# Shaping a nanobody against a Nocardia MerR regulator

The target is a MerR family transcriptional regulator from Nocardia, possibly just one domain of it. The site is a largely helical surface where leucines lie among polar and charged side chains. Nothing here comes from an assay: every structure and every effect on binding is a model's prediction.

Target: MDDDMLFTIGALAERTGLTVKTIRFYSDKGIVPPTAHSPTGYRLYDADAAARLELVRTLRELGIGLSTVARCWRTRPL

Starting nanobody: QVQLVESGGGLVQAGGSLRLSCAASGLTSNVVLRGWFRQAPGKEREFVAAIMTGGRTTYADSVKGRFTISRDNSKNTQYLQMNSLKPEDTAVYYCAAVEMSSGPSRRVTVYWGQGTQVTVSS

This is the structural model for those sequences.
Amino acid sequence: MDDDMLFTIGALAERTGLTVKTIRFYSDKGIVPPTAHSPTGYRLYDADAAARLELVRTLRELGIGLSTVARCWRTRPL
Amino acid sequence: QVQLVESGGGLVQAGGSLRLSCAASGLTSNVVLRGWFRQAPGKEREFVAAIMTGGRTTYADSVKGRFTISRDNSKNTQYLQMNSLKPEDTAVYYCAAVEMSSGPSRRVTVYWGQGTQVTVSS
């Protein structure tokens, strides 16, 4: 089995409870950029991106402002 | 397994200072954020301050300029220095740590301390 599982935005919405619109917004802002694009151009996300999206959701639920959340990625060691 | 233990709370007069500590055990290298939150009687828990893995800090508007979050990674301890305290700062203060597990079933987990009371008298 290939360990490079990729998620569509729809699959991420189901996983996180976020709307497709919200996920697209985070992607466009570079907070959770797509991992790849399909041959037809739609966005695909790996497990790391899905986890980062869940992190963004969690921090926002804790009341941490979006500008701070957006900077979390740039300082997080990977 | 994971334990967060706050200390340093107490009674202080308005204008005074307190330093809260939070000792952590059982956390992994996957901690992405450490934070302080507070809850006054009859109110929802609110964000106070956070420090991220890279050292960037953020504060609620109500405490900016008065409170400072810091950490000592060698001791797995985070701190909240609270200056110029006001009666409205009276609350139970909770430390928190946000951990992101690795692997295909990645989870984000928030760990909470039991809380320490801070009471600011006028």

Residues are numbered sequentially along each chain, without an antibody numbering scheme. At the start, the binder's CDR1 meets target Leu55 and Leu59, CDR2 meets Thr68, Arg71 and Cys72, and CDR3 reaches from Asp48 to Thr58. Its framework aromatics cover target Leu62 and Ile64.

Swaps always refer to the binder. Each mutant is built on and compared with the template, the best design so far.

## T58S+V108R

In what direction, if any, would T58S+V108R move binding? Sharply downward, the model predicts.

In the template, CDR2's Thr58 rests on target Thr68, and CDR3's Val108 sits against target Glu54, Leu55 and Thr58. The mutant has no reliable pose. A long, charged arginine may be a poor fit for the valine's niche, but neither swap is isolated.

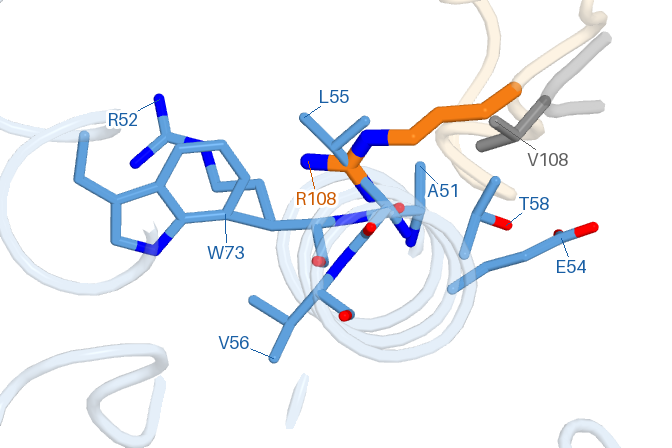
V108R laid onto the template's pose near target Glu54, Leu55 and Thr58, with the old side chain gray, the new one orange and target residues blue. These views use one predicted model apiece and draw its polar contacts as dashes; a bond that most other predictions lack is treated as absent in the text.

## R106K

True or false: R106K would cost the binder some binding. False; predicted binding is retained.

Like the arginine, Lys106 in CDR3 forms a salt bridge with target Asp48 and touches Ala51. One long, positive side chain appears to stand in for the other. The template stays.

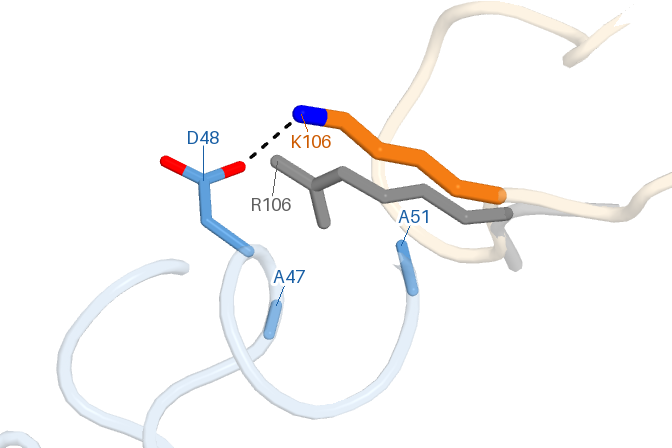
R106K beside target Ala47, Asp48 and Ala51.

## L33F+R56Y

Is L33F+R56Y an improvement or a regression? Neither; its computed binding is on par with the template's.

In CDR1, Phe33 keeps the leucine's contact with target Leu59 and adds Ile64. In CDR2, Tyr56 hydrogen-bonds to target Arg71, where Arg56 brought a like charge close. Both changes look favorable, so the contacts leave the tie unexplained. Neither is kept.

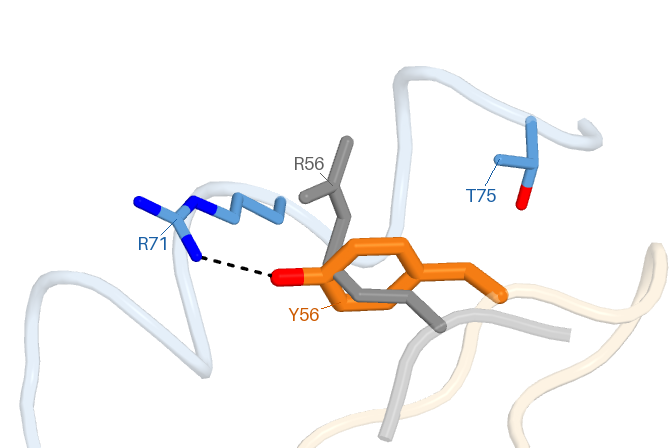
R56Y beside target Arg71 and Thr75.

## V110I

Is V110I a good idea or a bad one for binding? A bad one in the model, where affinity drops.

Val110 in CDR3 only grazes target Thr58 and Leu62, whereas isoleucine settles against both. The contacts do not explain the loss, a reminder that more contact need not mean a better design.

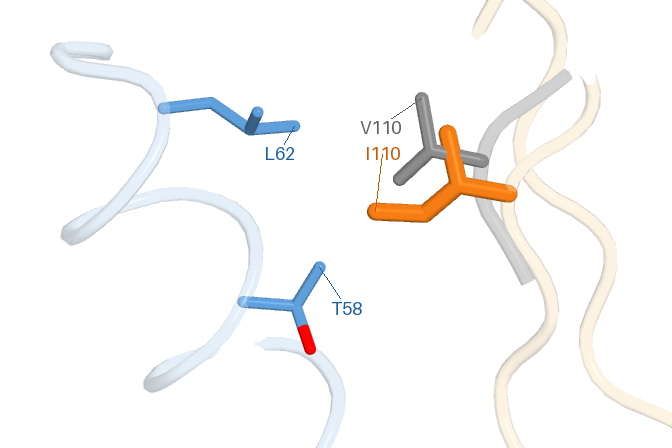
V110I beside target Thr58 and Leu62.

## V108T

Suppose V108T were present. Would this be a poorer binder? No, it is predicted to be about as good as before.

Threonine has valine's branched shape, keeps its contacts with target Glu54, Leu55 and Thr58, and adds hydrogen bonds to Glu54 and Thr58. These may merely repay the cost of taking a hydroxyl out of water. Elsewhere, binder Arg56 gains target Arg76 and Val110 gains Leu62, but binder Lys64 nears the like-charged Arg71. Val108 stays.

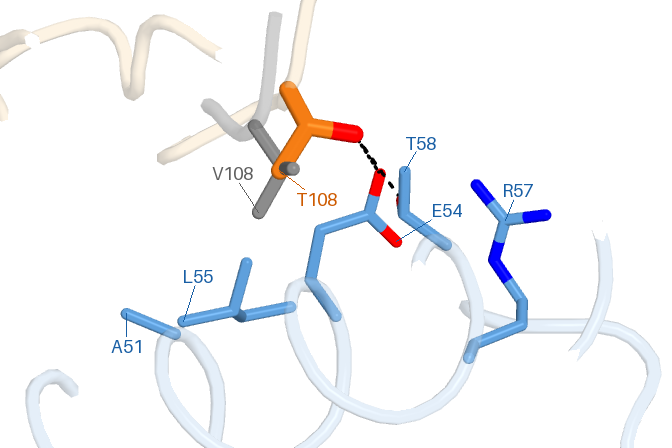
V108T beside target Glu54, Leu55 and Thr58.

## G54V+V110T

Does G54V+V110T tighten or loosen the modelled complex? It loosens it.

Position 54 in CDR2 makes no lasting target contact as glycine or valine. Thr110 lies against target Leu62, which the valine only brushed. The loop may need glycine's flexibility, or the hydroxyl may sit badly beside a leucine; this pair cannot tell us which.

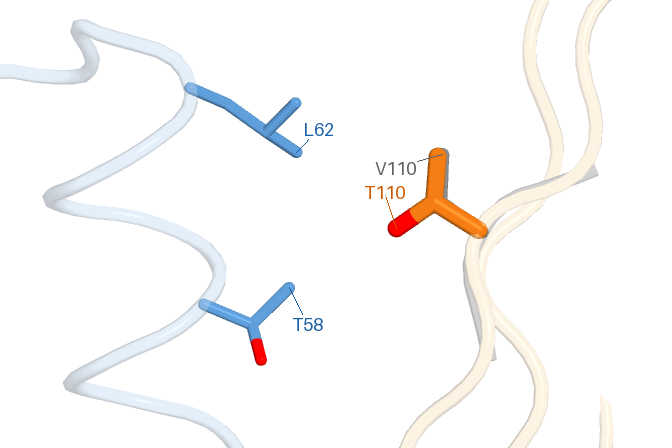
V110T beside target Thr58 and Leu62.

## M52F

Which way, if any, would M52F move binding? Predicted binding stays put.

Met52 in CDR2 touches target Cys72, and phenylalanine reaches Thr68 as well. The position seems to have room for a ring without rewarding it, and the template is unchanged.

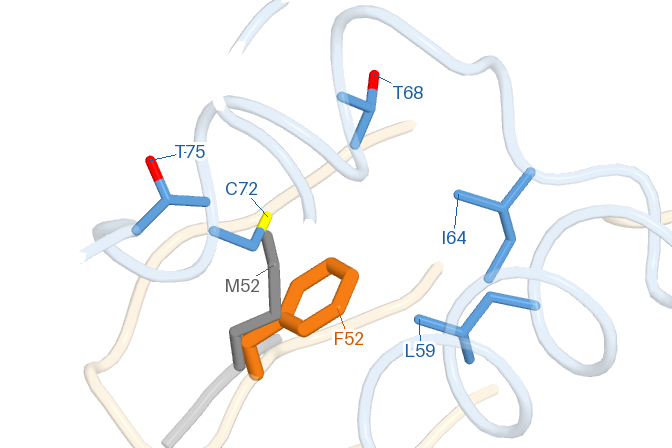
M52F beside target Thr68 and Cys72.

## R56Q+V98Y

True or false: R56Q+V98Y would cost some binding. True, and the predicted loss is large.

Gln56 removes the positive charge facing target Arg71. Tyr98 puts a large ring in CDR3 where valine lightly touches target Leu55, Leu59 and Leu62. The model finds no convincing pose. Crowding at these leucines is a plausible cause, though neither swap is tested alone.

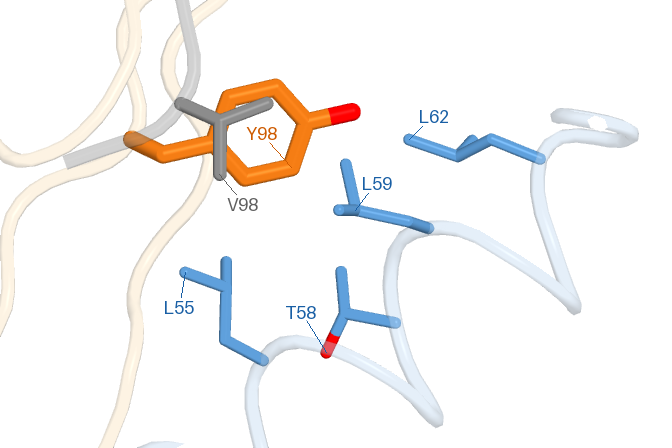
V98Y among target Leu55, Thr58, Leu59 and Leu62.

## R56Y+R106D

Does R56Y+R106D improve on the template or fall behind it? Neither; the two are level in predicted binding.

Tyr56 lies against target Thr68 and Arg71, removing the like-charge pairing. Asp106 still touches target Ala51 but loses the salt bridge to Asp48. Either that bridge matters little or the tyrosine offsets its loss. The template stays.

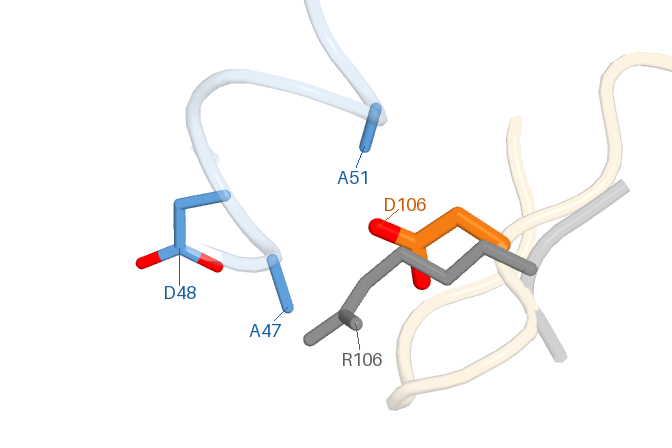
R106D beside target Ala47, Asp48 and Ala51.

## R56Y+T58S

Is R56Y+T58S a good or a bad idea for binding? A good one; predicted affinity rises.

Tyr56 again covers target Thr68 and Arg71, replacing a repelling charge. Ser58 keeps the threonine's contact with Thr68 and adds a hydrogen bond to it. Tyr56 brought no net gain with other partners, so the serine or the combination may be what helps. This mutant becomes the template.

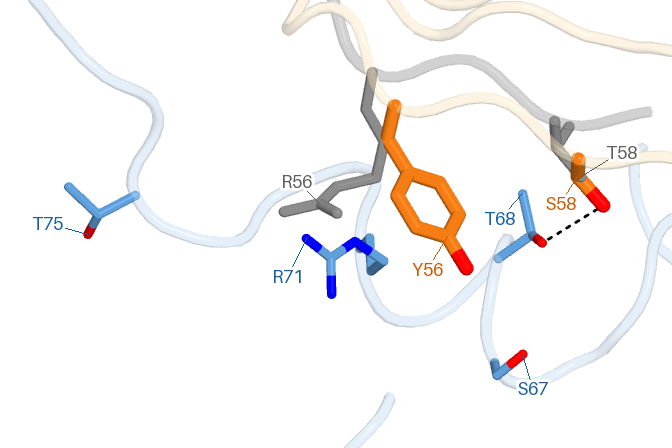
R56Y+T58S beside target Ser67, Thr68 and Arg71.

## M52I+Y56S

Suppose M52I+Y56S were present. Would binding be poorer? No, the model has it about the same.

Ile52 keeps target Cys72 but trades Thr68 for Arg71. Ser56 gives up the ring's contacts with Thr68 and Arg71 and hydrogen-bonds to the arginine instead. An aromatic at 56 thus seems dispensable, at least alongside Ile52. Neither swap carries forward.

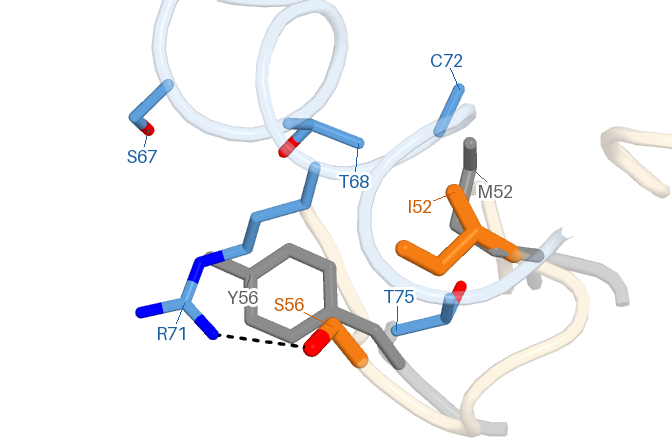
M52I+Y56S near target Thr68, Arg71 and Cys72.

## V32I

In the model, does V32I tighten or loosen the complex? Neither; it holds about as firmly.

Val32 in CDR1 rests on target Leu55. Isoleucine also reaches Cys72 and Arg76, while binder Ser29 gains a backbone hydrogen bond with Arg76. That arginine lies near the chain's end, where mobility may make contacts worth little. Val32 stays.

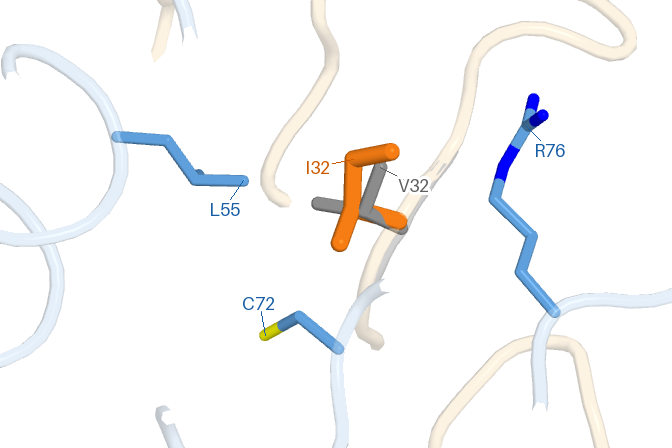
V32I beside target Leu55, Cys72 and Arg76.

## M52F+S58D+V108R

Where would M52F+S58D+V108R take binding? Steeply downward, by prediction.

Phe52 adds target Leu59 and Ile64 to the methionine's contacts. Asp58 keeps the hydrogen bond to target Thr68 and adds one to Gly65's backbone. Arg108 hydrogen-bonds to target Thr58, but loses valine's contacts with Glu54 and Leu55 and approaches the positive Arg57. Binder Val98 also loses target Leu59. Both mutants carrying Arg108 fare much worse, making it the leading suspect, though it never appears alone.

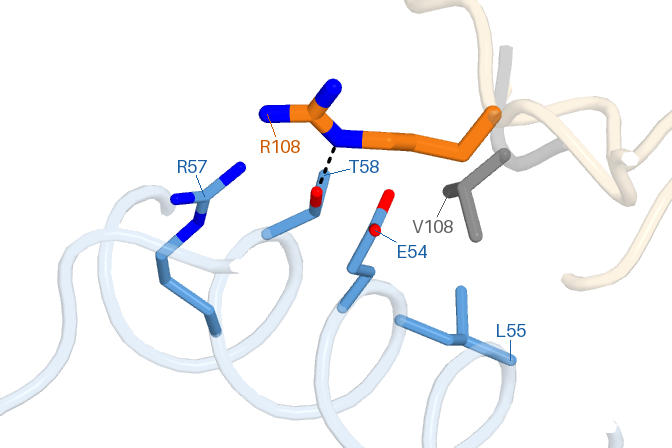
V108R beside target Glu54, Leu55, Arg57 and Thr58.

## M100Q

True or false: M100Q would cost some binding. False; it gains binding in the model.

Met100 in CDR3 lies against target Ala51 and Leu55. Glutamine loses the Leu55 contact but stays on Ala51 and hydrogen-bonds to its backbone. It offers similar reach with an amide tip, and the new bond probably accounts for the gain. This mutant becomes the template.

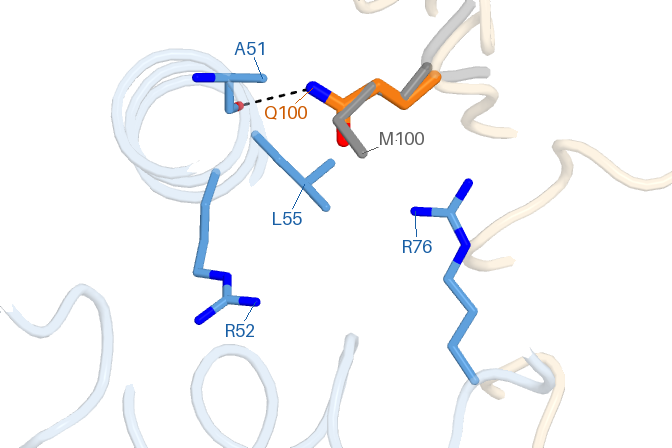
M100Q beside target Ala51, Arg52 and Leu55.

## Y56F+S58T+Q100M

Is Y56F+S58T+Q100M an improvement or a regression? A regression in predicted binding.

Phe56 keeps the tyrosine's contacts with target Thr68 and Arg71, and Thr58 keeps the serine's hydrogen bond to Thr68, so that bond is not unique to serine. Met100 touches target Leu55 but gives up the bond to Ala51, and binder Met52 loses target Arg71. Undoing the helpful M100Q likely contributes, though the other swaps may share the cost.

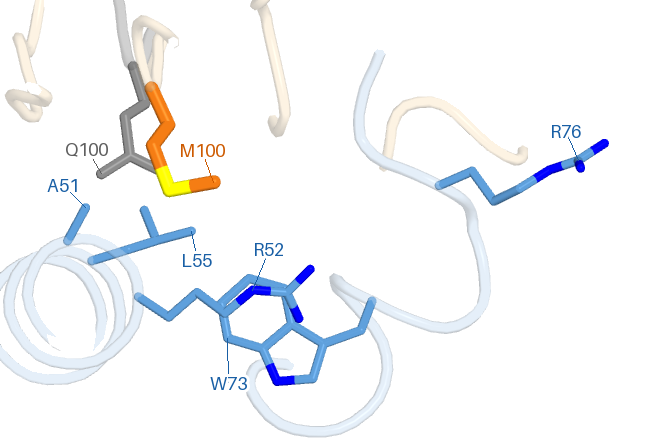
Q100M beside target Ala51, Arg52 and Leu55.

## V32L+Y56H+V108T

Would V32L+Y56H+V108T be a good idea or a bad one? A bad one; computed binding drops.

Leu32 keeps target Leu55 but trades Cys72 for Arg76. His56 hydrogen-bonds to target Arg71 and touches Thr75, leaving Thr68. Thr108 keeps valine's contacts without its earlier hydrogen bonds, and binder Phe37 gains target Ile64. Weaker coverage of Thr68 and Cys72 may matter, but no single swap can be blamed.

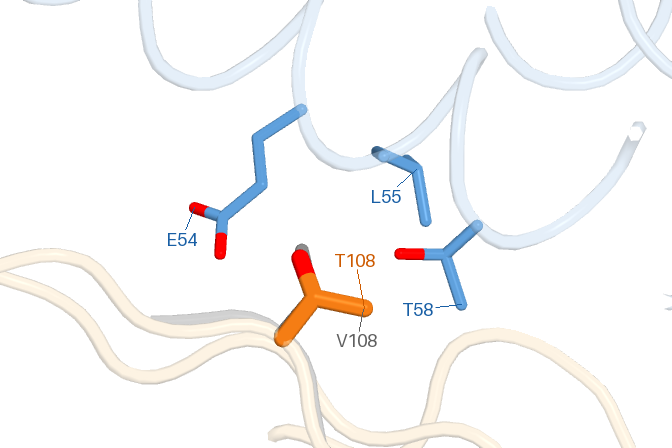
V108T beside target Glu54, Leu55 and Thr58.

## V32T+L33H+G54K

Suppose V32T+L33H+G54K were present. Would this be a poorer binder? Yes, a far poorer one by prediction.

In the template, Val32 touches target Leu55 and Cys72, Leu33 touches Ile64, and Gly54 skims Thr75. The mutant yields no dependable pose. Two polar replacements may spoil CDR1's hydrophobic patch, while lysine at 54 adds charge and removes a flexible glycine.

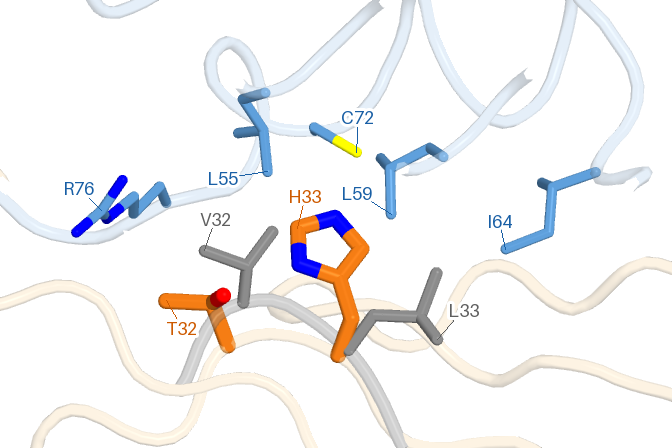
V32T and L33H laid onto the template's pose near target Leu55, Ile64 and Cys72.

## M52E+T57I+R106G

Does M52E+T57I+R106G tighten or loosen the modelled complex? It tightens it.

Glu52 keeps target Thr68 and Cys72 but loses the methionine's contact with Arg71. Ile57 in CDR2 brushes Thr68, where threonine had no stable contact. Gly106 gives up the salt bridge to target Asp48 and only grazes Ala51, Glu54 and Arg74. Elsewhere, binder Val32 gains target Arg74, Leu33 gains Cys72, and Tyr56 gains Ser67.

A negative charge may suit this arginine-rich stretch, although Glu52 forms no salt bridge, and glycine may let CDR3 settle differently. The swaps share the credit, and all are kept.

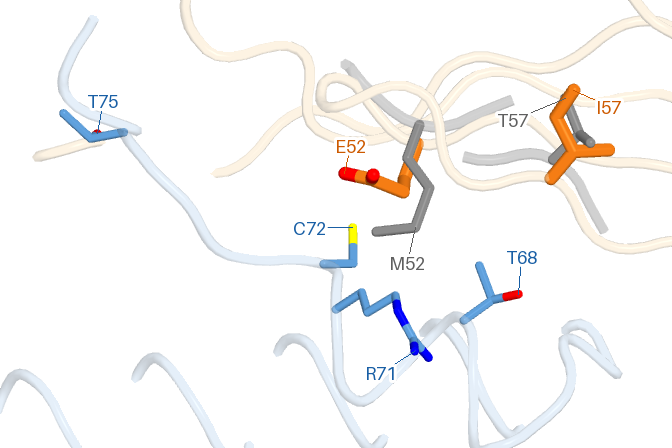
M52E and T57I near target Thr68, Arg71 and Cys72.

## What this target wants from a binder

The best design carries M52E+R56Y+T57I+T58S+M100Q+R106G. It has a confidently modelled interface and is predicted to bind far better than the starting nanobody.

Final sequence: QVQLVESGGGLVQAGGSLRLSCAASGLTSNVVLRGWFRQAPGKEREFVAAIETGGYISYADSVKGRFTISRDNSKNTQYLQMNSLKPEDTAVYYCAAVEQSSGPSGRVTVYWGQGTQVTVSS

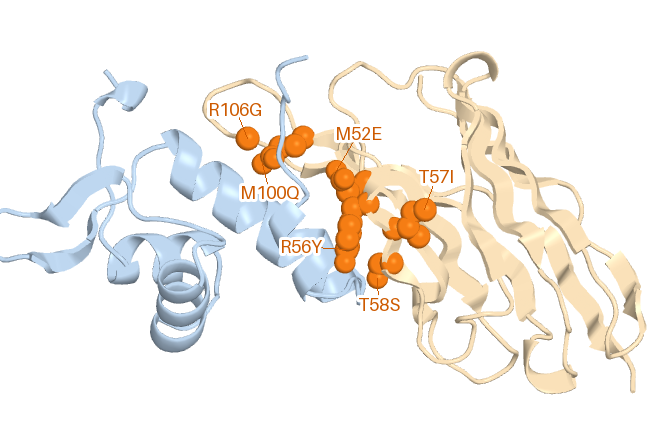
The final complex, with the target pale blue, the binder pale orange and side chains that differ from the start as orange spheres.

The predictions favor a hydrophobic center of modest side chains. Binder Val32, Leu33, Val98 and Val108 cover target Leu55, Leu59, Ile64 and Cys72. Framework Phe37, Phe47 and Trp112, never varied, rest on target Leu62 and Ile64.

Around that center, they favor well-placed polar groups. Binder Gln100 bonds to target Ala51's backbone, and Ser101 and Gly103 make backbone hydrogen bonds with target Arg74. Facing target Thr68 and Arg71, the preferred pairing is an uncharged Tyr56 with a small Ser58. Position 52 accepts varied side chains that stay on target Cys72, and position 106 can do without its salt bridge.

The predictions argue against isoleucine at 110 and, less directly because they come in combinations, against arginine at 108, a bulky ring at 98, polar residues at 32 and 33, and replacing Gly54. Extra contacts alone often bring no predicted gain.